# Reading an antibody interface on a Flexistipes DUF2325 protein

The starting design is an antibody Fv that meets its target, a DUF2325 domain-containing protein from Flexistipes, with acidic heavy-chain loops against a basic patch and light-chain loops around the N-terminus. All structures and outcomes here are a prediction model's view of the interface, not lab measurements.

Target: MNVYILGGLKRLEKEYKKVGRKHGCKTRVLNTHCTNCNKCLKDSDAVIFMVDNASHKMVQSAKQTCKKNNIPMIFTDKASVNSLDSLISCMASRKNNPAACSI

Starting Fv: VH: EVKLEESGGGLVQPGRSMKLSCVASGFDFSDVTMNWVRQSPEKGLEWIAQIDGPFDDHETYYSDSVKGRFTISRDDSKSSVYLQMKNLRSEDMGIYYCTWKENHALNWGQGTSVTVSS VL: DVVMTQTPLSLPVSLGDQASISCRSSQSLLVFGRHNDLHWYLQKPGQSPKLLIHRASNRASGVPDRFSGSGSGTDFTLKISRVEAEDLGVYFCSQSKFFSYTFGGGTKLELK

Backbone model:
């Protein structure tokens, strides 16, 4: 399953991917690699918004696309590898509402 | 028309090496994650290795059964994926498929046969 | 790893029979309450696997409507309403929810 990140730290992208794979997920940082963010968002099963590291315009645009396509949104003010590990662990507990893992 | 054409299989002795190739056509290869899956009588269908596209820095992953012995690689300019197999064992015998994910499921090549026999 | 268990291993039929194949996963394949990442493939003799059904119930392009998939979570079923000679072969279920794709052991659909 695809768990994509908006607003992550570019220097941590390799570590984010390792954490995702540890949990059986594919992760990708959208704000560095996707020229068509709407297409990338529609390919995701959930999106983690690291809100302190993303532009307000990008966050609002992505929220609209996720809402329209019923894609779960998880919000955090943290961008550390450990915080991502904790968030994905929470989501992997098979809760039907992964957005409840927001901090 | 999507095509995945594997090659490089054949008869090999235990402990030897073999390199498989896969040439892709009919789809945009540029940022597609590619896999090798093998089929054997004993274990059935088994995922072996994965390589991500260039936007994910060609990140590679291996099943525990082949880690340290097999190397997946790709050449994006040739739309090609490779599997270098070292120190082959009898349990590596089978048909090796090149695959890619489209519409949440796998598309499969025709397969190349690997026979490991003394 | 997610274990995929198919039953039966062999399914002898006459042409025109209804056929039913079961697939069970050791973990739920339901992704965030929205869809199931369970797929069905047919491997005809001497051929590679071909997609029949993706995400539990969606027929791939060109697949006849006599094929139907159902189920959710851990229990899934493939049905063939009237078996034709071109349907003979080995059927596999597979999951793509968790990284490291896993496959069922196969069900051989064969003539009595």
């Amino acid at each position: 399953m695809n768990v994509y990140i908006l607003g992550g730290l570019k220097r941590l992208e390799k570590e984010y991917k390792k954490v995702g794979r540890k949990h059986g997920c594919k992760t990708r940082v959208l704000n560095t690699h996707c020229t068509n963010c709407n297409k990338c968002l529609k390919d995701s099963d959930a999106v983690i918004f690291m809100v302190d590291n993303a532009s307000h315009k990008m966050v609002q645009s992505a929220k609209q696309t996720c809402k329209k396509n019923n894609i779960p949104m998880i919000f955090t003010d943290k961008a550390s590898v450990n915080s991502l590990d904790s968030l994905i662990s929470c989501m992997a507990s098979r809760k039907n509402n992964p957005a409840a893992c927001s901090i | 028309e999507v095509k995945l054409e594997e090659s490089g299989g054949g008869l090999v002795q235990p402990g030897r090496s073999m390199k498989l190739s896969c040439v892709a056509s009919g789809f945009d290869f540029s940022d597609v994650t590619m896999n090798w899956v093998r089929q054997s009588p004993e274990k059935g269908l088994e995922w072996i290795a994965q390589i991500d596209g260039p936007f994910d820095d060609h990140e590679t992953y291996y099943s525990d059964s082949v880690k340290g012995r097999f190397t997946i690689s790709r050449d994006d300019s040739k739309s090609s994926v490779y599997l270098q197999m070292k120190n082959l064992r009898s349990e590596d015998m089978g048909i090796y498929y090149c695959t890619w994910k489209e519409n949440h499921a796998l598309n499969w090549g025709q397969g190349t046969s690997v026979t490991v026999s003394s | 790893d997610v274990v995929m268990t198919q039953t039966p291993l062999s399914l002898p039929v006459s042409l025109g029979d209804q056929a039913s194949i079961s697939c069970r996963s050791s973990q739920s394949l339901l992704v965030f309450g929205r869809h199931n990442d369970l797929h069905w493939y047919l491997q005809k003799p001497g051929q590679s696997p071909k997609l029949l059904i993706h995400r539990a119930s969606n027929r791939a392009s060109g697949v006849p409507d006599r094929f139907s998939g159902s189920g959710s979570g851990t229990d899934f079923t493939l049905k063939i309403s009237r078996v034709e000679a071109e349907d003979l072969g080995v059927y596999f279920c597979s999951q793509s929810k968790f990284f490291s794709y896993t496959f069922g052991g196969g069900t051989k659909l064969e003539l009595k």

Numbering is sequential along each chain. Antibody residues are marked heavy or light, and unmarked residues belong to the target.

Heavy Asp31, Asp52 and Asp56 start out forming salt bridges across the patch of Lys17, Lys26 and Arg28. Light Phe32 lies against Met1, Ala46, Met91 and Pro98, while light Arg55 pairs with Asp45. Each trial is compared with the baseline, the best design up to that point.

## Heavy CDR2 and the basic face

Trial 1 is heavy Gly53→Arg, at a CDR2 position with no steady target contact. Predicted binding improves, and this becomes the baseline. The arginine hydrogen-bonds to Tyr4 and the backbone of Lys39 and Cys40. The pose shifts, bringing heavy Asp28 and Asp31 into salt bridges with Lys39 and Lys42, though heavy Asp56 loses Lys17. A long hydrogen-bond donor probably provides an anchor that glycine cannot.

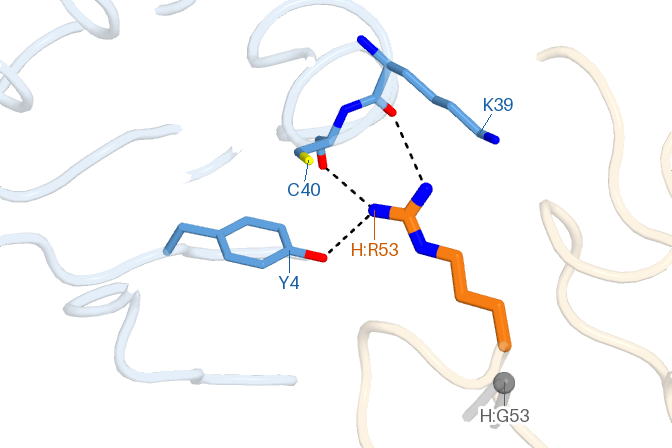
Heavy Gly53→Arg beside Tyr4, Lys39 and Cys40, with the old binder laid onto the new pose (old side chain gray, new orange, target blue). Here and below, any dashes link polar atoms that lie close in one sampled model; a bond that most other predictions lack is treated as absent in the text.

Trial 2 combines heavy Asp52→Tyr and Arg53→Pro. The aspartate pairs with Lys26 and Arg28, next to the arginine's new hydrogen bonds. The modelled complex is much less stable. Tyrosine only rests against the basic pair and proline has no steady contact, so lost polar bonding is the likely cost.

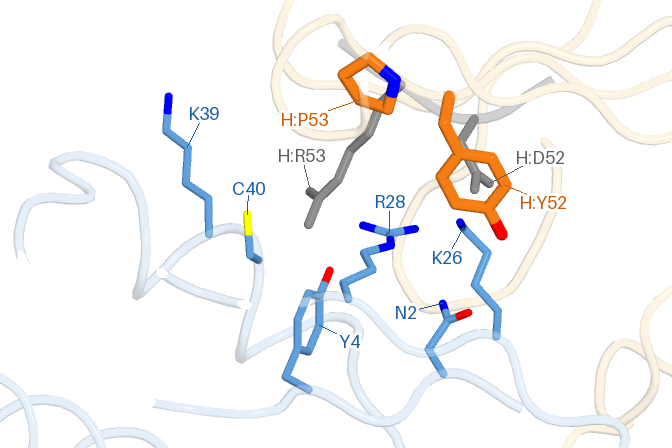
Heavy Asp52→Tyr and Arg53→Pro near Tyr4, Lys26, Arg28 and Cys40.

Trial 3 is heavy Phe55→Glu, replacing a ring that covers Tyr4, Leu30, Cys34 and Cys40. This looks strongly unfavorable to predicted binding. Glutamate pairs with Lys39, but heavy Asp28 loses that partner, and heavy Asp57 and Glu59 lose their bridges to Lys17 and Arg21. Even on a basic face, this spot apparently needs nonpolar cover.

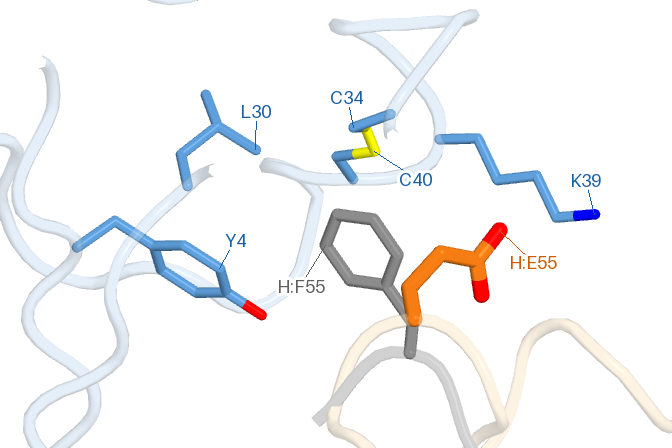
Heavy Phe55→Glu near Tyr4, Leu30, Cys34, Lys39 and Cys40.

## Light CDR3 and the heavy-chain loops

Trial 4 makes light Phe98→Tyr and Phe99→Tyr in CDR3. The first ring touches Met1 and Gly24, the second Arg21, Gly24 and Lys26. The pair is predicted to enhance affinity and is carried forward. Both tyrosines reach Cys25, and light Tyr99 makes a backbone hydrogen bond with Gly24. A closer fit along this loop may explain the gain, though neither substitution can claim it alone.

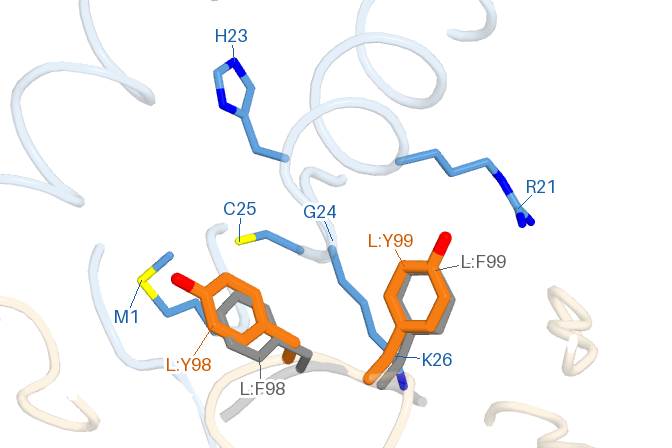
Light Phe98→Tyr and Phe99→Tyr along Arg21, Gly24, Cys25 and Lys26.

Trial 5 takes heavy Arg53→Leu, at the residue bonded to Tyr4, Lys39 and Cys40, with light Tyr98→Trp, at the ring on Gly24 and Cys25. Computed binding deteriorates sharply. Leucine merely grazes Arg28 and Cys40, and tryptophan keeps only Gly24. Leucine's side chain cannot hydrogen-bond, which is probably part of the problem.

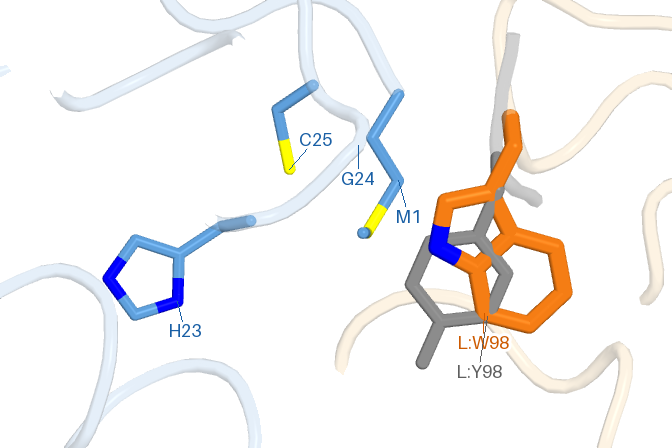
Light Tyr98→Trp near Met1, Gly24 and Cys25.

Trial 6 makes heavy Arg53→Tyr and Asp56→Tyr, plus light Phe32→Ile and Tyr99→Gln. Both heavy residues bond to Tyr4, with the aspartate also bridging Arg28, while the light rings cover the Met1 patch and Gly24 loop. The predicted complex is far less stable. The pose shifts, the tyrosines reproduce none of those bonds, and glutamine has no steady contact. Isoleucine keeps much of its patch, suggesting the damage lies mainly elsewhere.

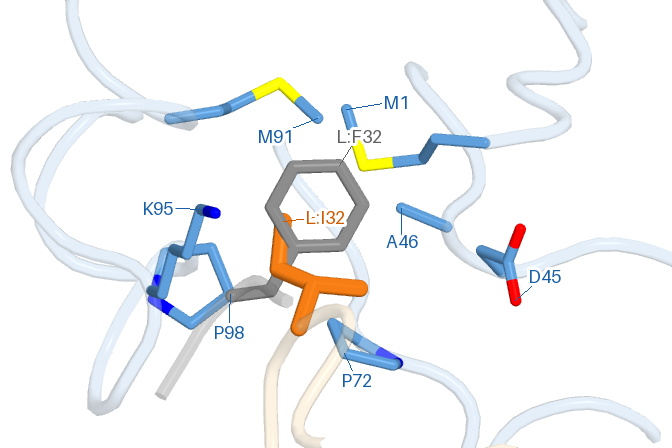
Light Phe32→Ile among Met1, Asp45, Met91, Lys95 and Pro98.

Trial 7 is heavy Lys101→Thr, in CDR3, where the lysine has no steady target contact. It seems about neutral for predicted binding, so the baseline stays. Threonine makes no steady contact either, which probably explains the indifference.

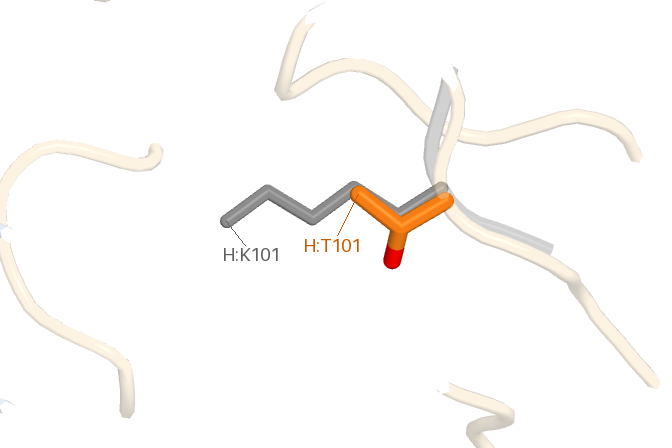
Heavy Lys101→Thr, with no target residue close enough to draw.

Trial 8 combines heavy Asp52→Thr and Arg53→Ser with light Ser96→Ile and Tyr98→Val. The heavy pair bonds to Lys26, Arg28 and the Tyr4 region, the serine brushes Met1, and the tyrosine covers Gly24 and Cys25. Expected affinity drops steeply. No reliable pose emerges, so contacts cannot explain it, though the short heavy replacements lack the original charges.

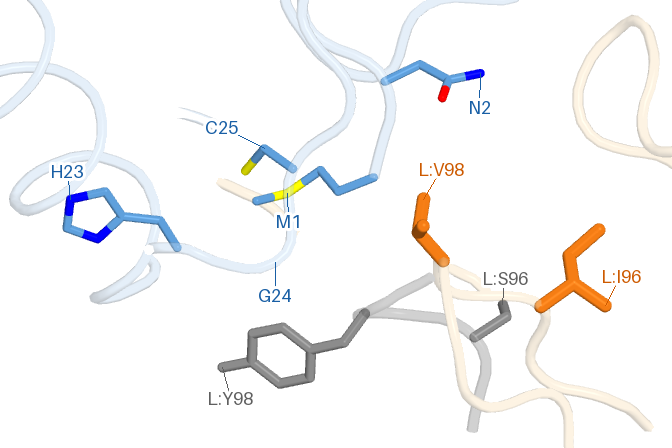
Light Ser96→Ile and Tyr98→Val near Met1, Gly24 and Cys25.

Trial 9 makes heavy Arg53→Asn with light Lys97→Tyr, Tyr98→Phe and Tyr99→Phe. Besides the arginine's bonds, this involves the lysine's backbone hydrogen bond to Met1 and both rings on the Gly24 loop. Predicted binding falls a long way. The Met1 bond survives, but light Phe99 keeps only Lys26 and asparagine has no steady contact. It is polar, but probably too short to replace arginine.

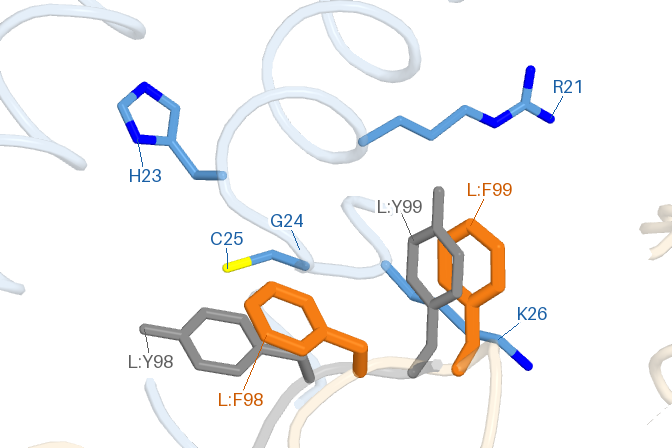
Light Tyr98→Phe and Tyr99→Phe near Arg21, Gly24, Cys25 and Lys26.

## Light CDR1 and the surface around Met1 and Asp45

Trial 10 combines heavy Glu59→Gln with light Phe32→Ile, Gly33→Leu and Arg55→His. The glutamate bridges Lys17 and Arg21, the phenylalanine covers the Met1 patch, the glycine skims Asn96, and the arginine pairs with Asp45. The computed complex is much less stable, and its pose is uncertain. Weakening charge pairing on both chains is a plausible but unconfirmed cause.

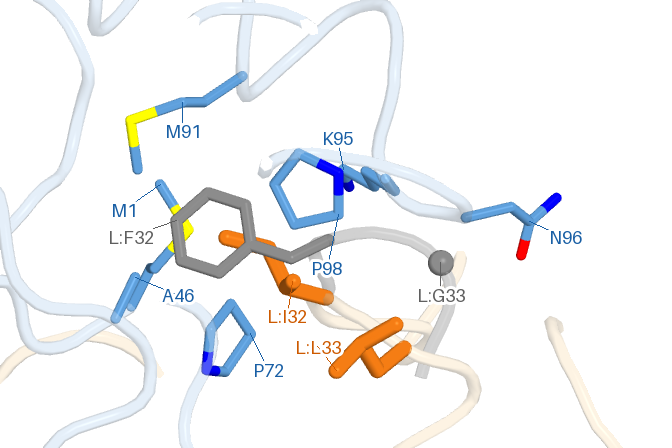
Light Phe32→Ile and Gly33→Leu near Met1, Met91, Asn96 and Pro98.

Trial 11 makes heavy His104→Asn with light Asp37→Gly, Tyr98→Gly and Tyr99→Phe. The histidine rests on Asp43, the aspartate sits near the like-charged Asp45, and the tyrosines line the Gly24 loop. The set is unfavorable to predicted binding. Asparagine and light Gly98 make only glancing contact, and light Phe99 lacks the Gly24 hydrogen bond. These losses seem to outweigh any relief from charge repulsion.

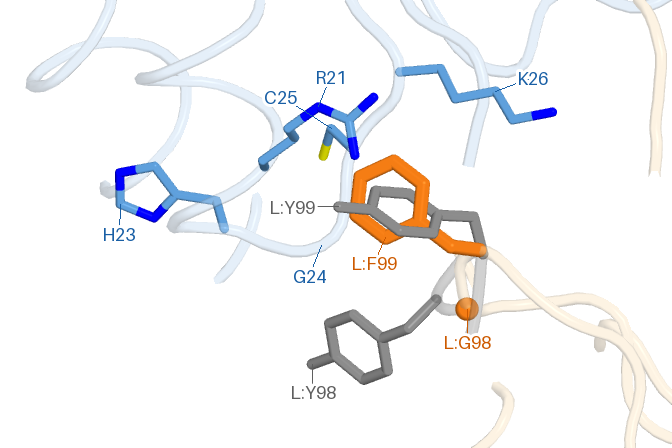
Light Tyr98→Gly and Tyr99→Phe near Arg21, Gly24, Cys25 and Lys26.

Trial 12 joins heavy Lys101→Thr, still off the interface, with light Val31→Thr, Arg34→Gln and Tyr98→Phe. The valine touches Met1 and Asp45, the arginine touches Pro72 and bonds to the Asn70 backbone, and the tyrosine covers Gly24 and Cys25. Modelled affinity rises, and all four enter the baseline.

Threonine keeps the valine's contacts, glutamine keeps only Pro72, and light Phe98 touches Met1 and Gly24. New hydrogen bonds link light Gly33 to the Arg94 backbone and heavy His104 to the Asp43 backbone. Since the heavy substitution is neutral alone, the light ones probably help by settling the loops, but their shares are unknown.

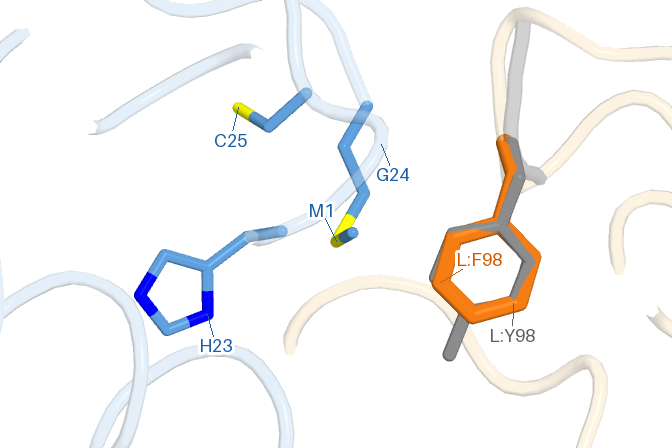
Light Tyr98→Phe beside Met1, Gly24 and Cys25.

Trial 13 is light Phe32→Leu, replacing the ring on Met1, Val3, Asp45, Ala46, Met91, Ala92 and Pro98. Predicted binding is essentially unchanged, and the baseline keeps phenylalanine. Leucine holds Met91 and Pro98 and trades the rest for Pro72 and Ile74. This broad, largely nonpolar patch apparently accepts more than one hydrophobic shape.

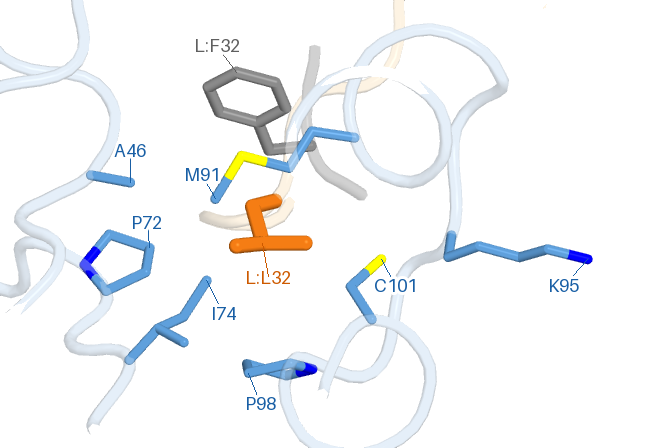
Light Phe32→Leu among Pro72, Ile74, Met91 and Pro98.

## Charged contacts and loop packing across both chains

Trial 14 makes heavy Asp57→Gly with light Gln34→Arg, Phe98→Gly and Tyr99→Phe. The aspartate bridges Lys17 while lying near Glu13, the glutamine touches Pro72, and the rings span Met1 and the Gly24 loop. The complex is expected to be far less stable. Arginine restores the Asn70 bond, but the Lys17 bridge, most packing at light 98 and the Gly24 hydrogen bond go, probably costing more.

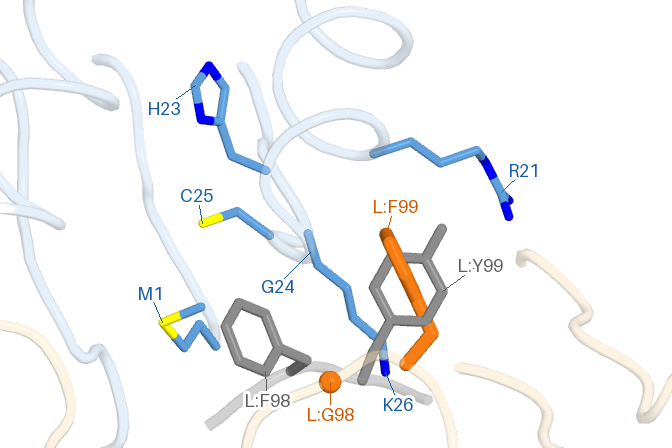
Light Phe98→Gly and Tyr99→Phe near Met1, Arg21, Gly24 and Lys26.

Trial 15 combines heavy Asp31→Tyr and Asp56→Ile with light Thr31→Arg and Arg55→Lys. The aspartates pair with Lys42 and Arg28, the threonine touches Met1 and Asp45, and the arginine bridges Asp45. This appears very unfavorable to modelled binding. The heavy replacements offer only packing, light Arg31 touches just Met1, and the lysine misses Asp45. Lost salt bridges are the likely cause.

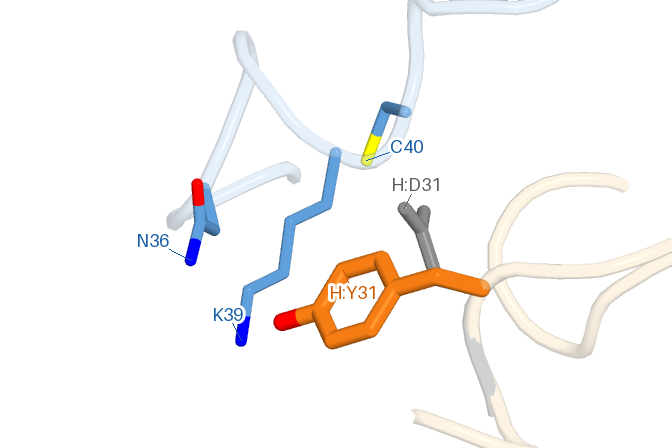
Heavy Asp31→Tyr beside Asn36, Lys39 and Cys40, with the old binder laid onto the new pose.

Trial 16 makes heavy Arg53→Leu and His104→Phe with light Gln34→Ala and Phe98→Trp. The heavy residues bond to the Tyr4 region and Asp43, while the light ones touch Pro72, Met1 and Gly24. Predicted affinity is much lower. There is no trustworthy pose to interpret, although both heavy replacements remove side-chain hydrogen bonding.

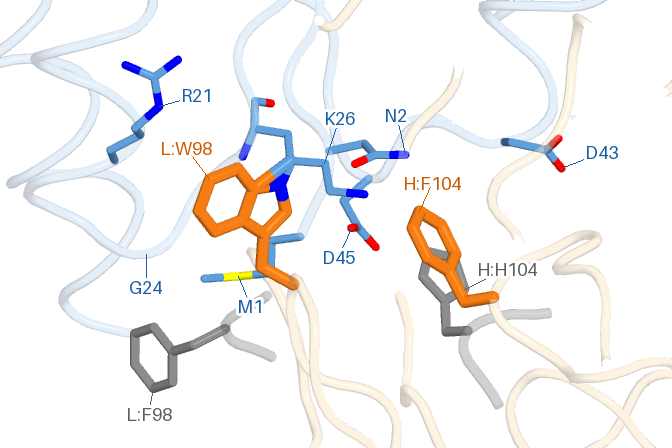
Heavy His104→Phe and light Phe98→Trp near Met1, Gly24, Asp43 and Asp45.

Trial 17 pairs heavy Asp52→Ser, at the partner of Lys26 and Arg28, with light Lys97→Val, at a residue that touches Met1 and bonds to its backbone. Computed binding weakens greatly. Valine preserves that backbone bond, while serine has no steady contact. The missing acid is the stronger suspect, though it is not tested alone.

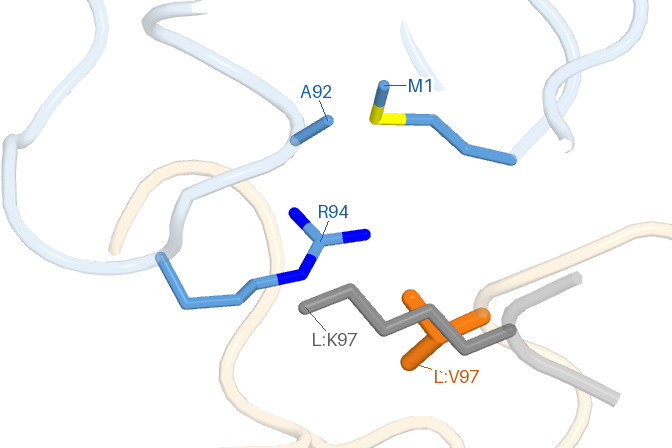
Light Lys97→Val near Met1, Ala92 and Arg94.

Trial 18 combines heavy Asp52→Asn with light Thr31→Ala, Gly33→Glu and Phe98→Asp. The originals contact, respectively, Lys26 and Arg28, Met1 and Asp45, the Arg94 backbone, and Met1 and Gly24. The predicted complex is far less stable and has no dependable pose. Neutralizing the aspartate and putting charge where a ring packs could both contribute.

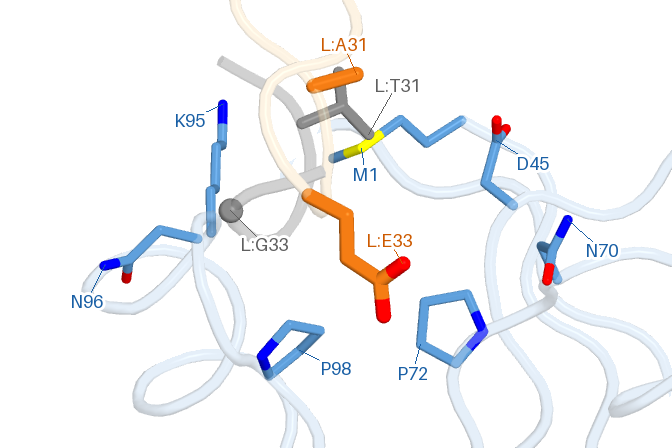
Light Thr31→Ala and Gly33→Glu near Met1, Asp45, Pro72 and Lys95.

## The whole interface

The best design comes from trial 12, carrying heavy Arg53 and Thr101 with light Thr31, Gln34 and Tyr99. It is predicted to bind far better than the start, with a confidently modelled interface.

Final Fv: VH: EVKLEESGGGLVQPGRSMKLSCVASGFDFSDVTMNWVRQSPEKGLEWIAQIDRPFDDHETYYSDSVKGRFTISRDDSKSSVYLQMKNLRSEDMGIYYCTWTENHALNWGQGTSVTVSS VL: DVVMTQTPLSLPVSLGDQASISCRSSQSLLTFGQHNDLHWYLQKPGQSPKLLIHRASNRASGVPDRFSGSGSGTDFTLKISRVEAEDLGVYFCSQSKFYSYTFGGGTKLELK

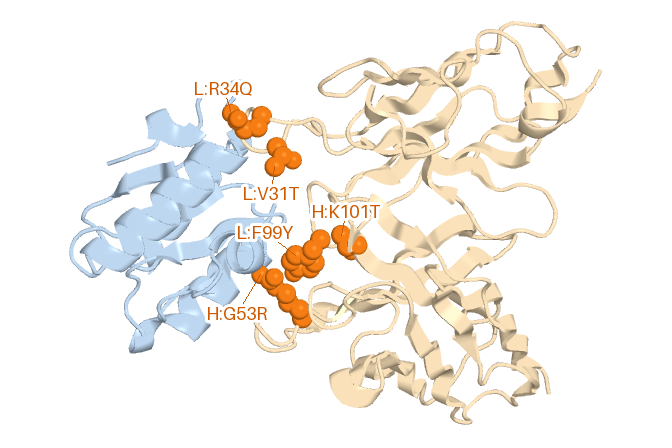
The final complex, target pale blue and binder pale orange, with side chains that differ from the start as orange spheres.

The predictions favor an acidic heavy-chain surface, with Asp28 and Asp31 facing Lys39 and Lys42, Asp52 and Asp56 facing Lys26 and Arg28, and Asp57 and Glu59 facing Lys17 and Arg21. The clearest evidence, from single substitutions, supports arginine at heavy 53, reaching Tyr4 and the Lys39–Cys40 backbone, and a nonpolar ring at heavy 55, over Leu30 and Cys40.

On the light chain, they favor phenylalanine or leucine at 32, phenylalanine or tyrosine at 98, tyrosine at 99 along the Gly24 loop, and Arg55 opposite Asp45. They argue against an acid at heavy 55 and, less directly because these come in combinations, against neutralizing heavy Asp52, replacing heavy Arg53 or stripping the ring from light 98.